# Redesigning a minibinder against a Vibrionaceae molecular chaperone

The target is a molecular chaperone from Vibrionaceae, or possibly one domain of it.

Target sequence: MSTSIEQLLEQQQVNLTSLTTLLAQEQKAIVERKSELILECAQKKSALIDNIKLVDHQLSVHPEQSRLAEGGDLSANVATLRSLADDCQSTNDINGEALMRAQLSFHKLNNLLQQSRGKHQMTYTSEGTTQNTRTLGTDLKA

Starting binder: MSESALGFEDFQRALRRTVIKLAKLARSMFRAFLRRAAATGDASDEAIERARRSVRRAERLMRKVRREQ

Structure prediction before any mutation:
Amino acid sequence: MSTSIEQLLEQQQVNLTSLTTLLAQEQKAIVERKSELILECAQKKSALIDNIKLVDHQLSVHPEQSRLAEGGDLSANVATLRSLADDCQSTNDINGEALMRAQLSFHKLNNLLQQSRGKHQMTYTSEGTTQNTRTLGTDLKA
Amino acid sequence: MSESALGFEDFQRALRRTVIKLAKLARSMFRAFLRRAAATGDASDEAIERARRSVRRAERLMRKVRREQ
């Protein structure tokens, strides 16, 4: 039993629009460093992607697929979907940059906190020991 | 020469690029969560396992989409 091609196009538009909304929620979660919310958004995004791929496949094998062609009576609907996909890609790129900046800030802060707390591995085997020979041994082995 | 495919194929190409980028970012988000959990110890075992499964899911999705090209 096949869903009509018009219904598939509408479902895909709903899917991509929902994805745009979810990407905005994802950006907020990244900025606020809400780890559980970030995970929740990513899981919801994965489910939407599965639905998007399912509908894309259904469109690609639909008996009336020729109506989706450039110049066909459904070509405007395809152009709308293309615009939505481009919007999703652009928003996702913005979120990727936000995540990269947040990760760099977290890494720098964590390094500073570890330095200030003095959490170093200390060795009391012997002071002025042969444990320093790794530098000499490495340099002598060309 | 299938003229019926040009507009829809362009959309599908754009969609595949978008899906791969979405999966890459999701993987990065789950990996960032896992790194923070390892550094702080603040995450439950359940959340850690969910994040690990989600990394594997994102990687499988990227492989599948790349094969469909």

All structures and changes in binding described here come from computer predictions, not from experiments.

## 1. L6G, F11Y, A14H and A58M

Binder L6, in a loop, grazes target E70. On the first helix, F11 rests against target V78, L81 and R82, and A14 against R82. A58, on the second helix, has no steady partner.

Together the replacements are predicted to be beneficial, so this mutant becomes the template, the design that further changes build on. Y11 keeps the same neighbors, H14 adds target A85 and a hydrogen bond to D86, and M58 reaches target S46. G6 has no lasting contact, and binder T18, V19 and F33 lose some packing. The longer reach at positions 14 and 58 may help, but no replacement can be credited alone.

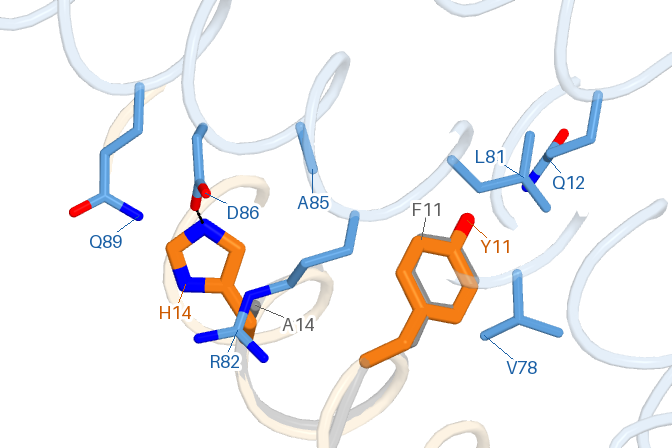
F11Y and A14H near target V78, L81, R82 and D86, with old side chains gray, new ones orange and target residues blue. Each close-up shows one of several predicted models, with close polar atoms joined by dashes; the text follows the consensus of the predictions, so the two can differ.

## 2. K21E

On the first helix, binder K21 hydrogen-bonds to target Q89, forms a salt bridge with D93 and bonds to N92 through its backbone.

Reversing the charge is predicted to be neutral, and the template stays. E21 retains only the backbone bond, which suggests that the lysine's polar contacts add little.

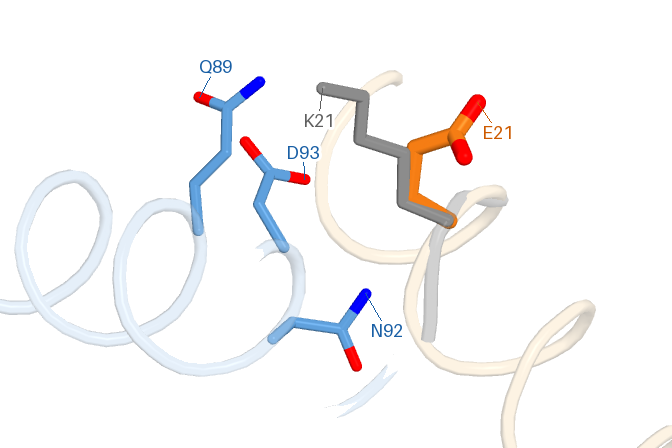
K21E beside target Q89, N92 and D93.

## 3. F8Y

Near the start of the first helix, binder F8 sits among target L59, S60, L68 and V78.

Tyrosine is predicted to be tolerated, without a gain, and is not kept. Y8 holds on to target L68 and V78 but leaves L59 and S60. An aromatic ring covering part of this mostly hydrophobic patch may be enough.

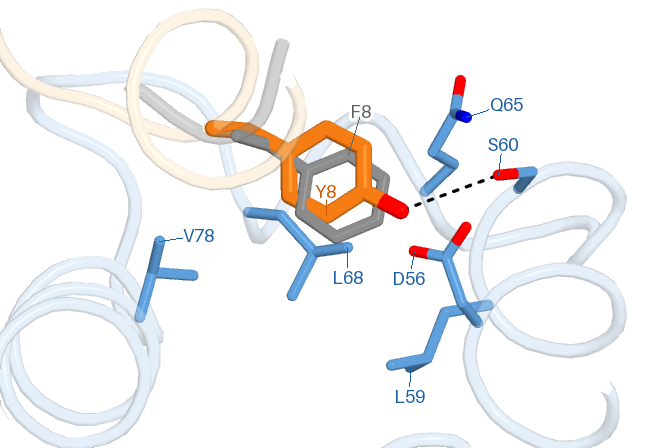
F8Y among target L59, S60, L68 and V78.

## 4. F8L, L25P, F30Y and F33D

These positions span the binder's first helix. F8 occupies the patch just described, and L25 lies against target N92, N95, G96 and L99. F30 covers target L39, A42 and Q43, while F33 also meets L39.

This mutant is expected to be a far weaker binder and is discarded. It cannot be placed reliably on the target, so its contacts are unknown. Proline probably disrupts the helix, and aspartate suits a leucine neighbor poorly, though the individual effects cannot be separated.

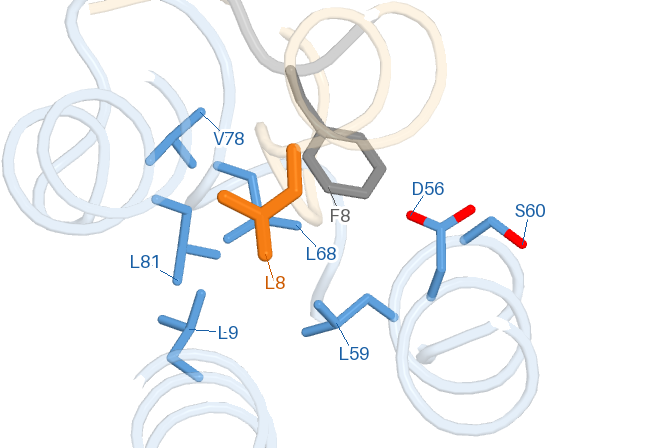
F8L, with the mutant overlaid on the template's pose, near target L59, L68 and V78.

## 5. R36I

Toward the end of the first helix, binder R36 only brushes target S35 and F106.

The isoleucine mutant is predicted to bind more tightly and becomes the template. I36 settles against both residues, while binder M29 picks up target C41 and binder F33 regains target S35. A compact hydrophobic side chain likely suits the F106 ring better than a flexible, charged one.

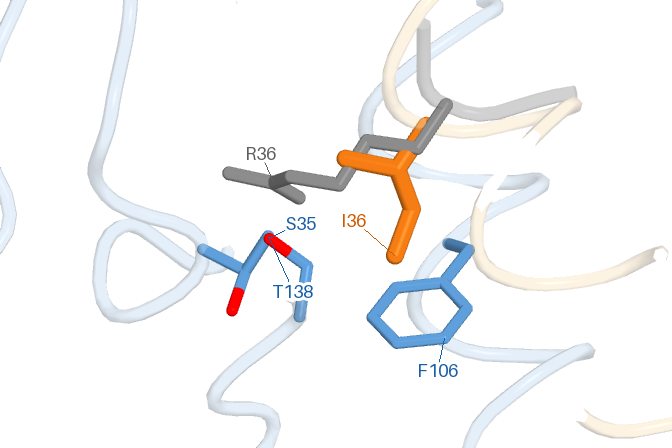
R36I next to target S35 and F106.

## 6. M58L

Binder M58 reaches from the second helix to target S46.

Leucine here is predicted to be deleterious, so methionine stays. L58 hardly reaches the serine, binder R57 loses its hydrogen bond to it, and binder M29 and I36 lose target C41 and S35, respectively. Methionine's longer, unbranched chain probably spans the gap more easily.

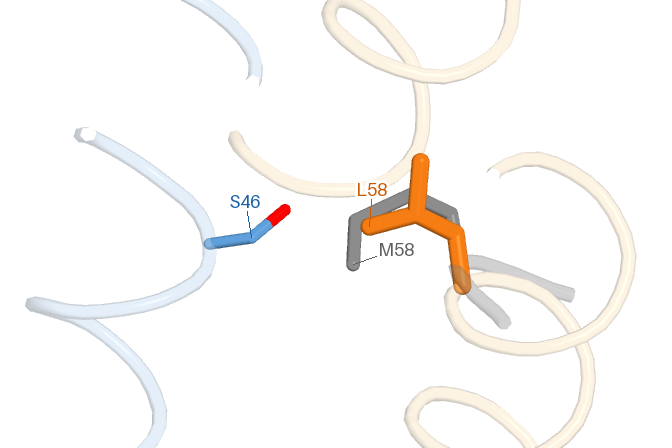
M58L opposite target S46.

## 7. E68G

At the end of the second helix, binder E68 forms a salt bridge with target K53.

The replacement is predicted to be neutral, leaving the template unchanged. G68 makes no stable contact. A salt bridge this near the terminus may be too mobile and exposed to matter much.

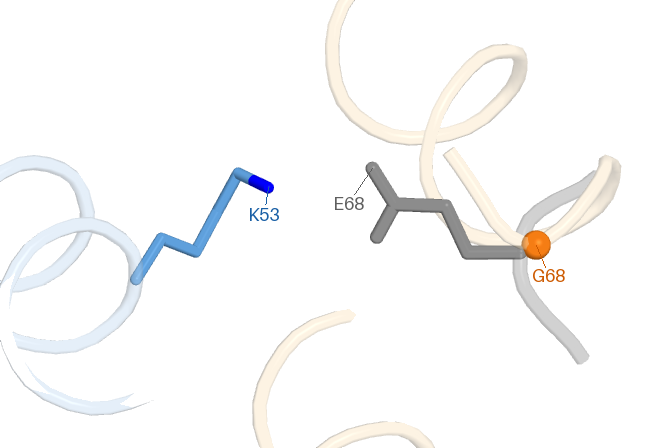
E68G near target K53.

## 8. L22V

Midway along the first helix, binder L22 nestles among target L19, L23, I49 and N92.

With valine, the design is predicted to bind more weakly, and leucine is retained. V22 touches target K45, I49 and N92 but neither leucine, and the contacts of binder M29 with target C41 and binder I36 with target S35 disappear. Valine seems too short to fill this hydrophobic recess.

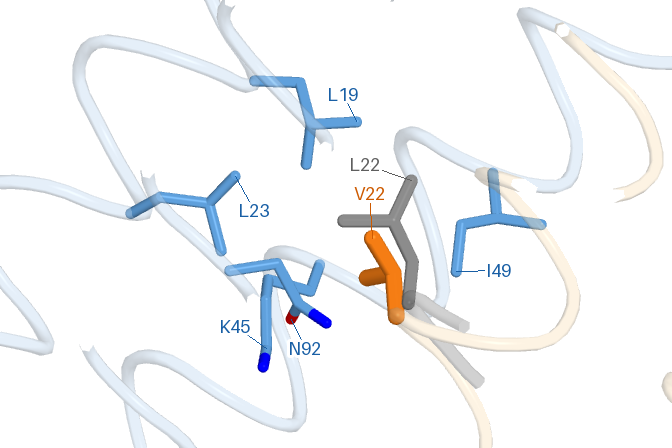
L22V amid target L19, L23, K45, I49 and N92.

## 9. F30V

The ring of binder F30 lies across target L39, A42 and Q43.

This replacement is predicted to be damaging and is dropped. V30 reaches only target L39. New packing by binder V19, A26 and R57 apparently cannot make up for the broad surface that the ring covers.

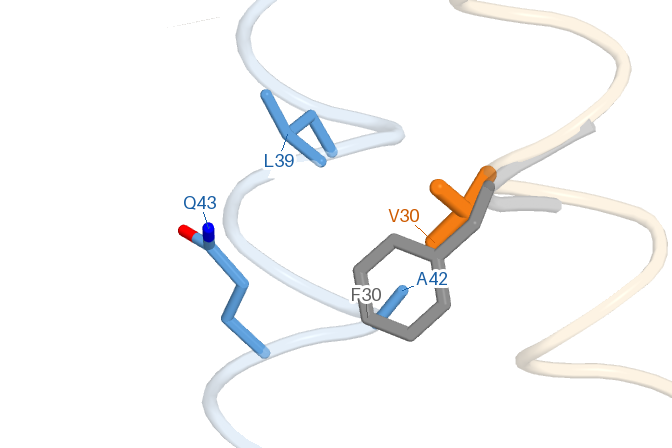
F30V facing target L39, A42 and Q43.

## 10. Q12N, M29F, M58Y and E68D

On the binder's first helix, Q12 hydrogen-bonds to target D56, and M29 fits among target E26, I38, C41 and A42. On the second, M58 meets target S46 and E68 pairs with target K53.

The combination is predicted to be strongly deleterious, so the template stands. The binder shifts position: N12 bonds to target S60 instead, F29 contacts target I38 and L99, Y58 bonds to the target backbone at A42 and S46, and D68 has no partner. The bulkier rings may force this shift, although no single cause is isolated.

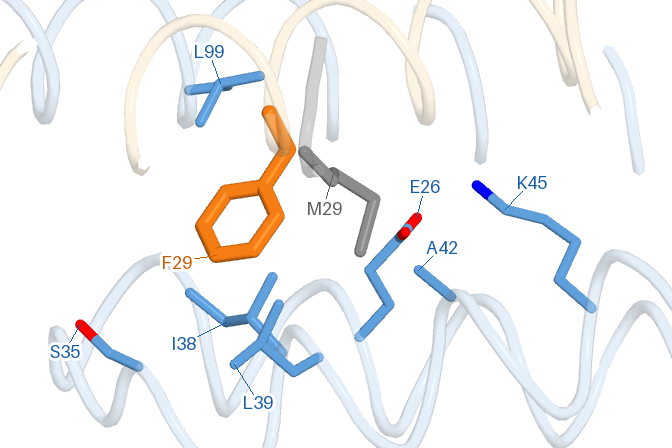
M29F surrounded by target E26, I38, A42 and L99.

## 11. R35E

Late in the first helix, binder R35 makes only glancing contact with target Q103.

Glutamate is predicted to be advantageous and joins the template. E35 hydrogen-bonds to target Q103 and H107. Both can donate hydrogen bonds, so a carboxylate plausibly complements them better than arginine, itself a donor.

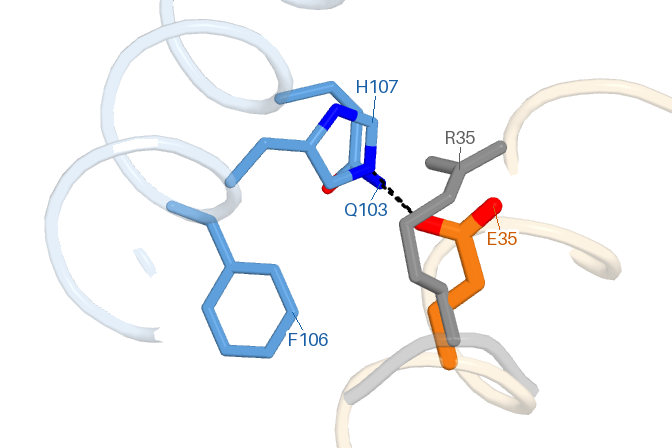
R35E alongside target Q103, F106 and H107.

## 12. L22V

In the template carrying E35, binder L22 contacts target L19, K45, I49 and N92.

Once again the valine mutant is expected to be a weaker binder and is set aside. V22 keeps these neighbors except target L19, and binder M29 and I36 suffer the same losses as in mutant 8. The repeat supports the idea that side-chain length matters here.

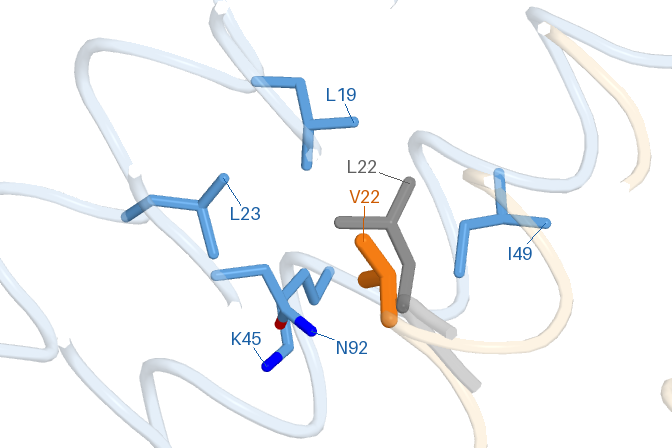
L22V with target L19, K45, I49 and N92.

## 13. D10G

Early in the first helix, binder D10 lies just within reach of target R82.

Glycine is predicted to be tolerated, with no advantage, so aspartate remains. G10 is similarly marginal to the interface, suggesting that the opposite charges do not form an important pair.

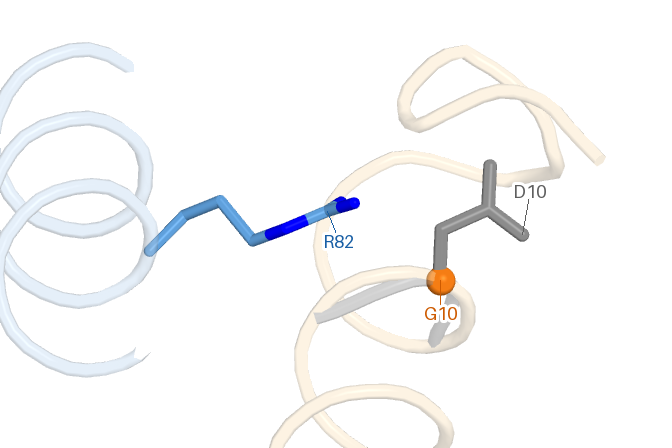
D10G close to target R82.

## 14. V19I

Binder V19, on the first helix, leans on target K53.

This mutant is predicted to bind about as tightly as the template and is not adopted. I19 keeps that contact and adds target I52. There seems to be room for the extra carbon, but little reward for it.

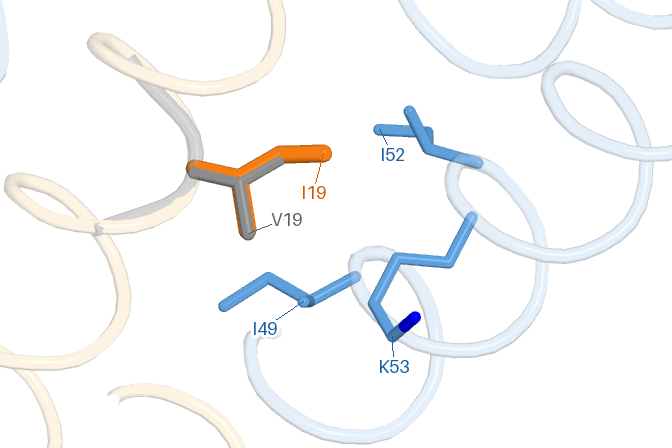
V19I by target I49, I52 and K53.

## 15. A26Y

Between L22 and F30 on the binder's first helix, A26 lightly touches target A42 and K45.

Tyrosine is predicted to be severely damaging, so alanine stays. Y26 presses against target A42, K45 and I49, but binder L22 loses target L19 and K45, and binder V19 loses target K53. Despite some added contacts elsewhere, the ring probably acts as a wedge at the center of the interface.

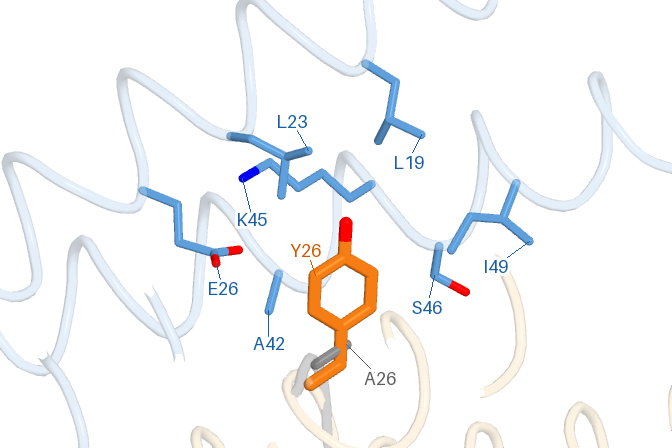
A26Y near target A42, K45 and I49.

## 16. K21E

In the current template, binder K21 lies against target Q89, still with its salt bridge to D93 and backbone bond to N92.

As before, the reversal is predicted to be neutral and is not carried forward. E21 keeps the backbone bond but puts a negative charge near target D93. The contacts do not explain why this costs so little.

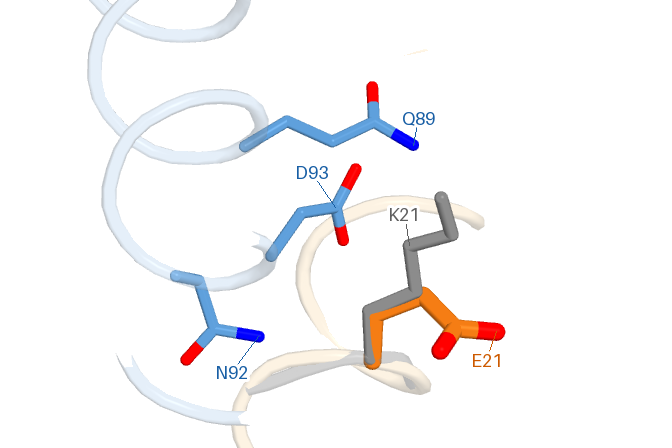
K21E across from target Q89, N92 and D93.

## What this target wants from a binder

The best design is mutant 11, which carries L6G, F11Y, A14H, R35E, R36I and A58M and is predicted to bind much more tightly than the starting binder.

Final sequence: MSESAGGFEDYQRHLRRTVIKLAKLARSMFRAFLEIAAATGDASDEAIERARRSVRRMERLMRKVRREQ

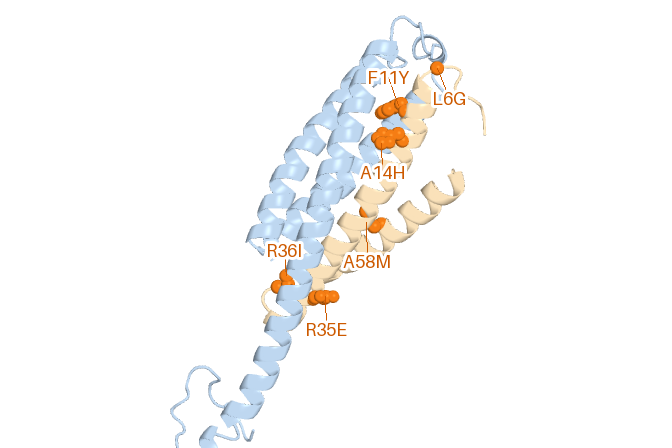
The final complex, with the target pale blue, the binder pale orange and side chains that differ from the start as orange spheres.

The predictions favor a long helix with a hydrophobic face whose side chains match the available space. The clearest preferences are leucine at binder position 22, reaching target L19; a broad ring at 30, over target L39, A42 and Q43; and a small residue at 26. Binder F8, Y11, L15, L25 and M29 complete this face, though their individual contributions are less certain.

At the helix's far end, the predictions favor a hydrophobic residue at 36 against target F106 and a hydrogen-bond acceptor at 35 for target Q103 and H107. On the second helix, methionine at 58 is preferred to leucine for reaching target S46. The charges at binder positions 10, 21 and 68 appear to matter little.

The changes to avoid are shortening 22 or 30 and putting bulk at 26. On the weaker evidence of combined replacements, the predictions also discourage proline within the binding helix, aspartate at 33 and aromatic rings at 29 and 58.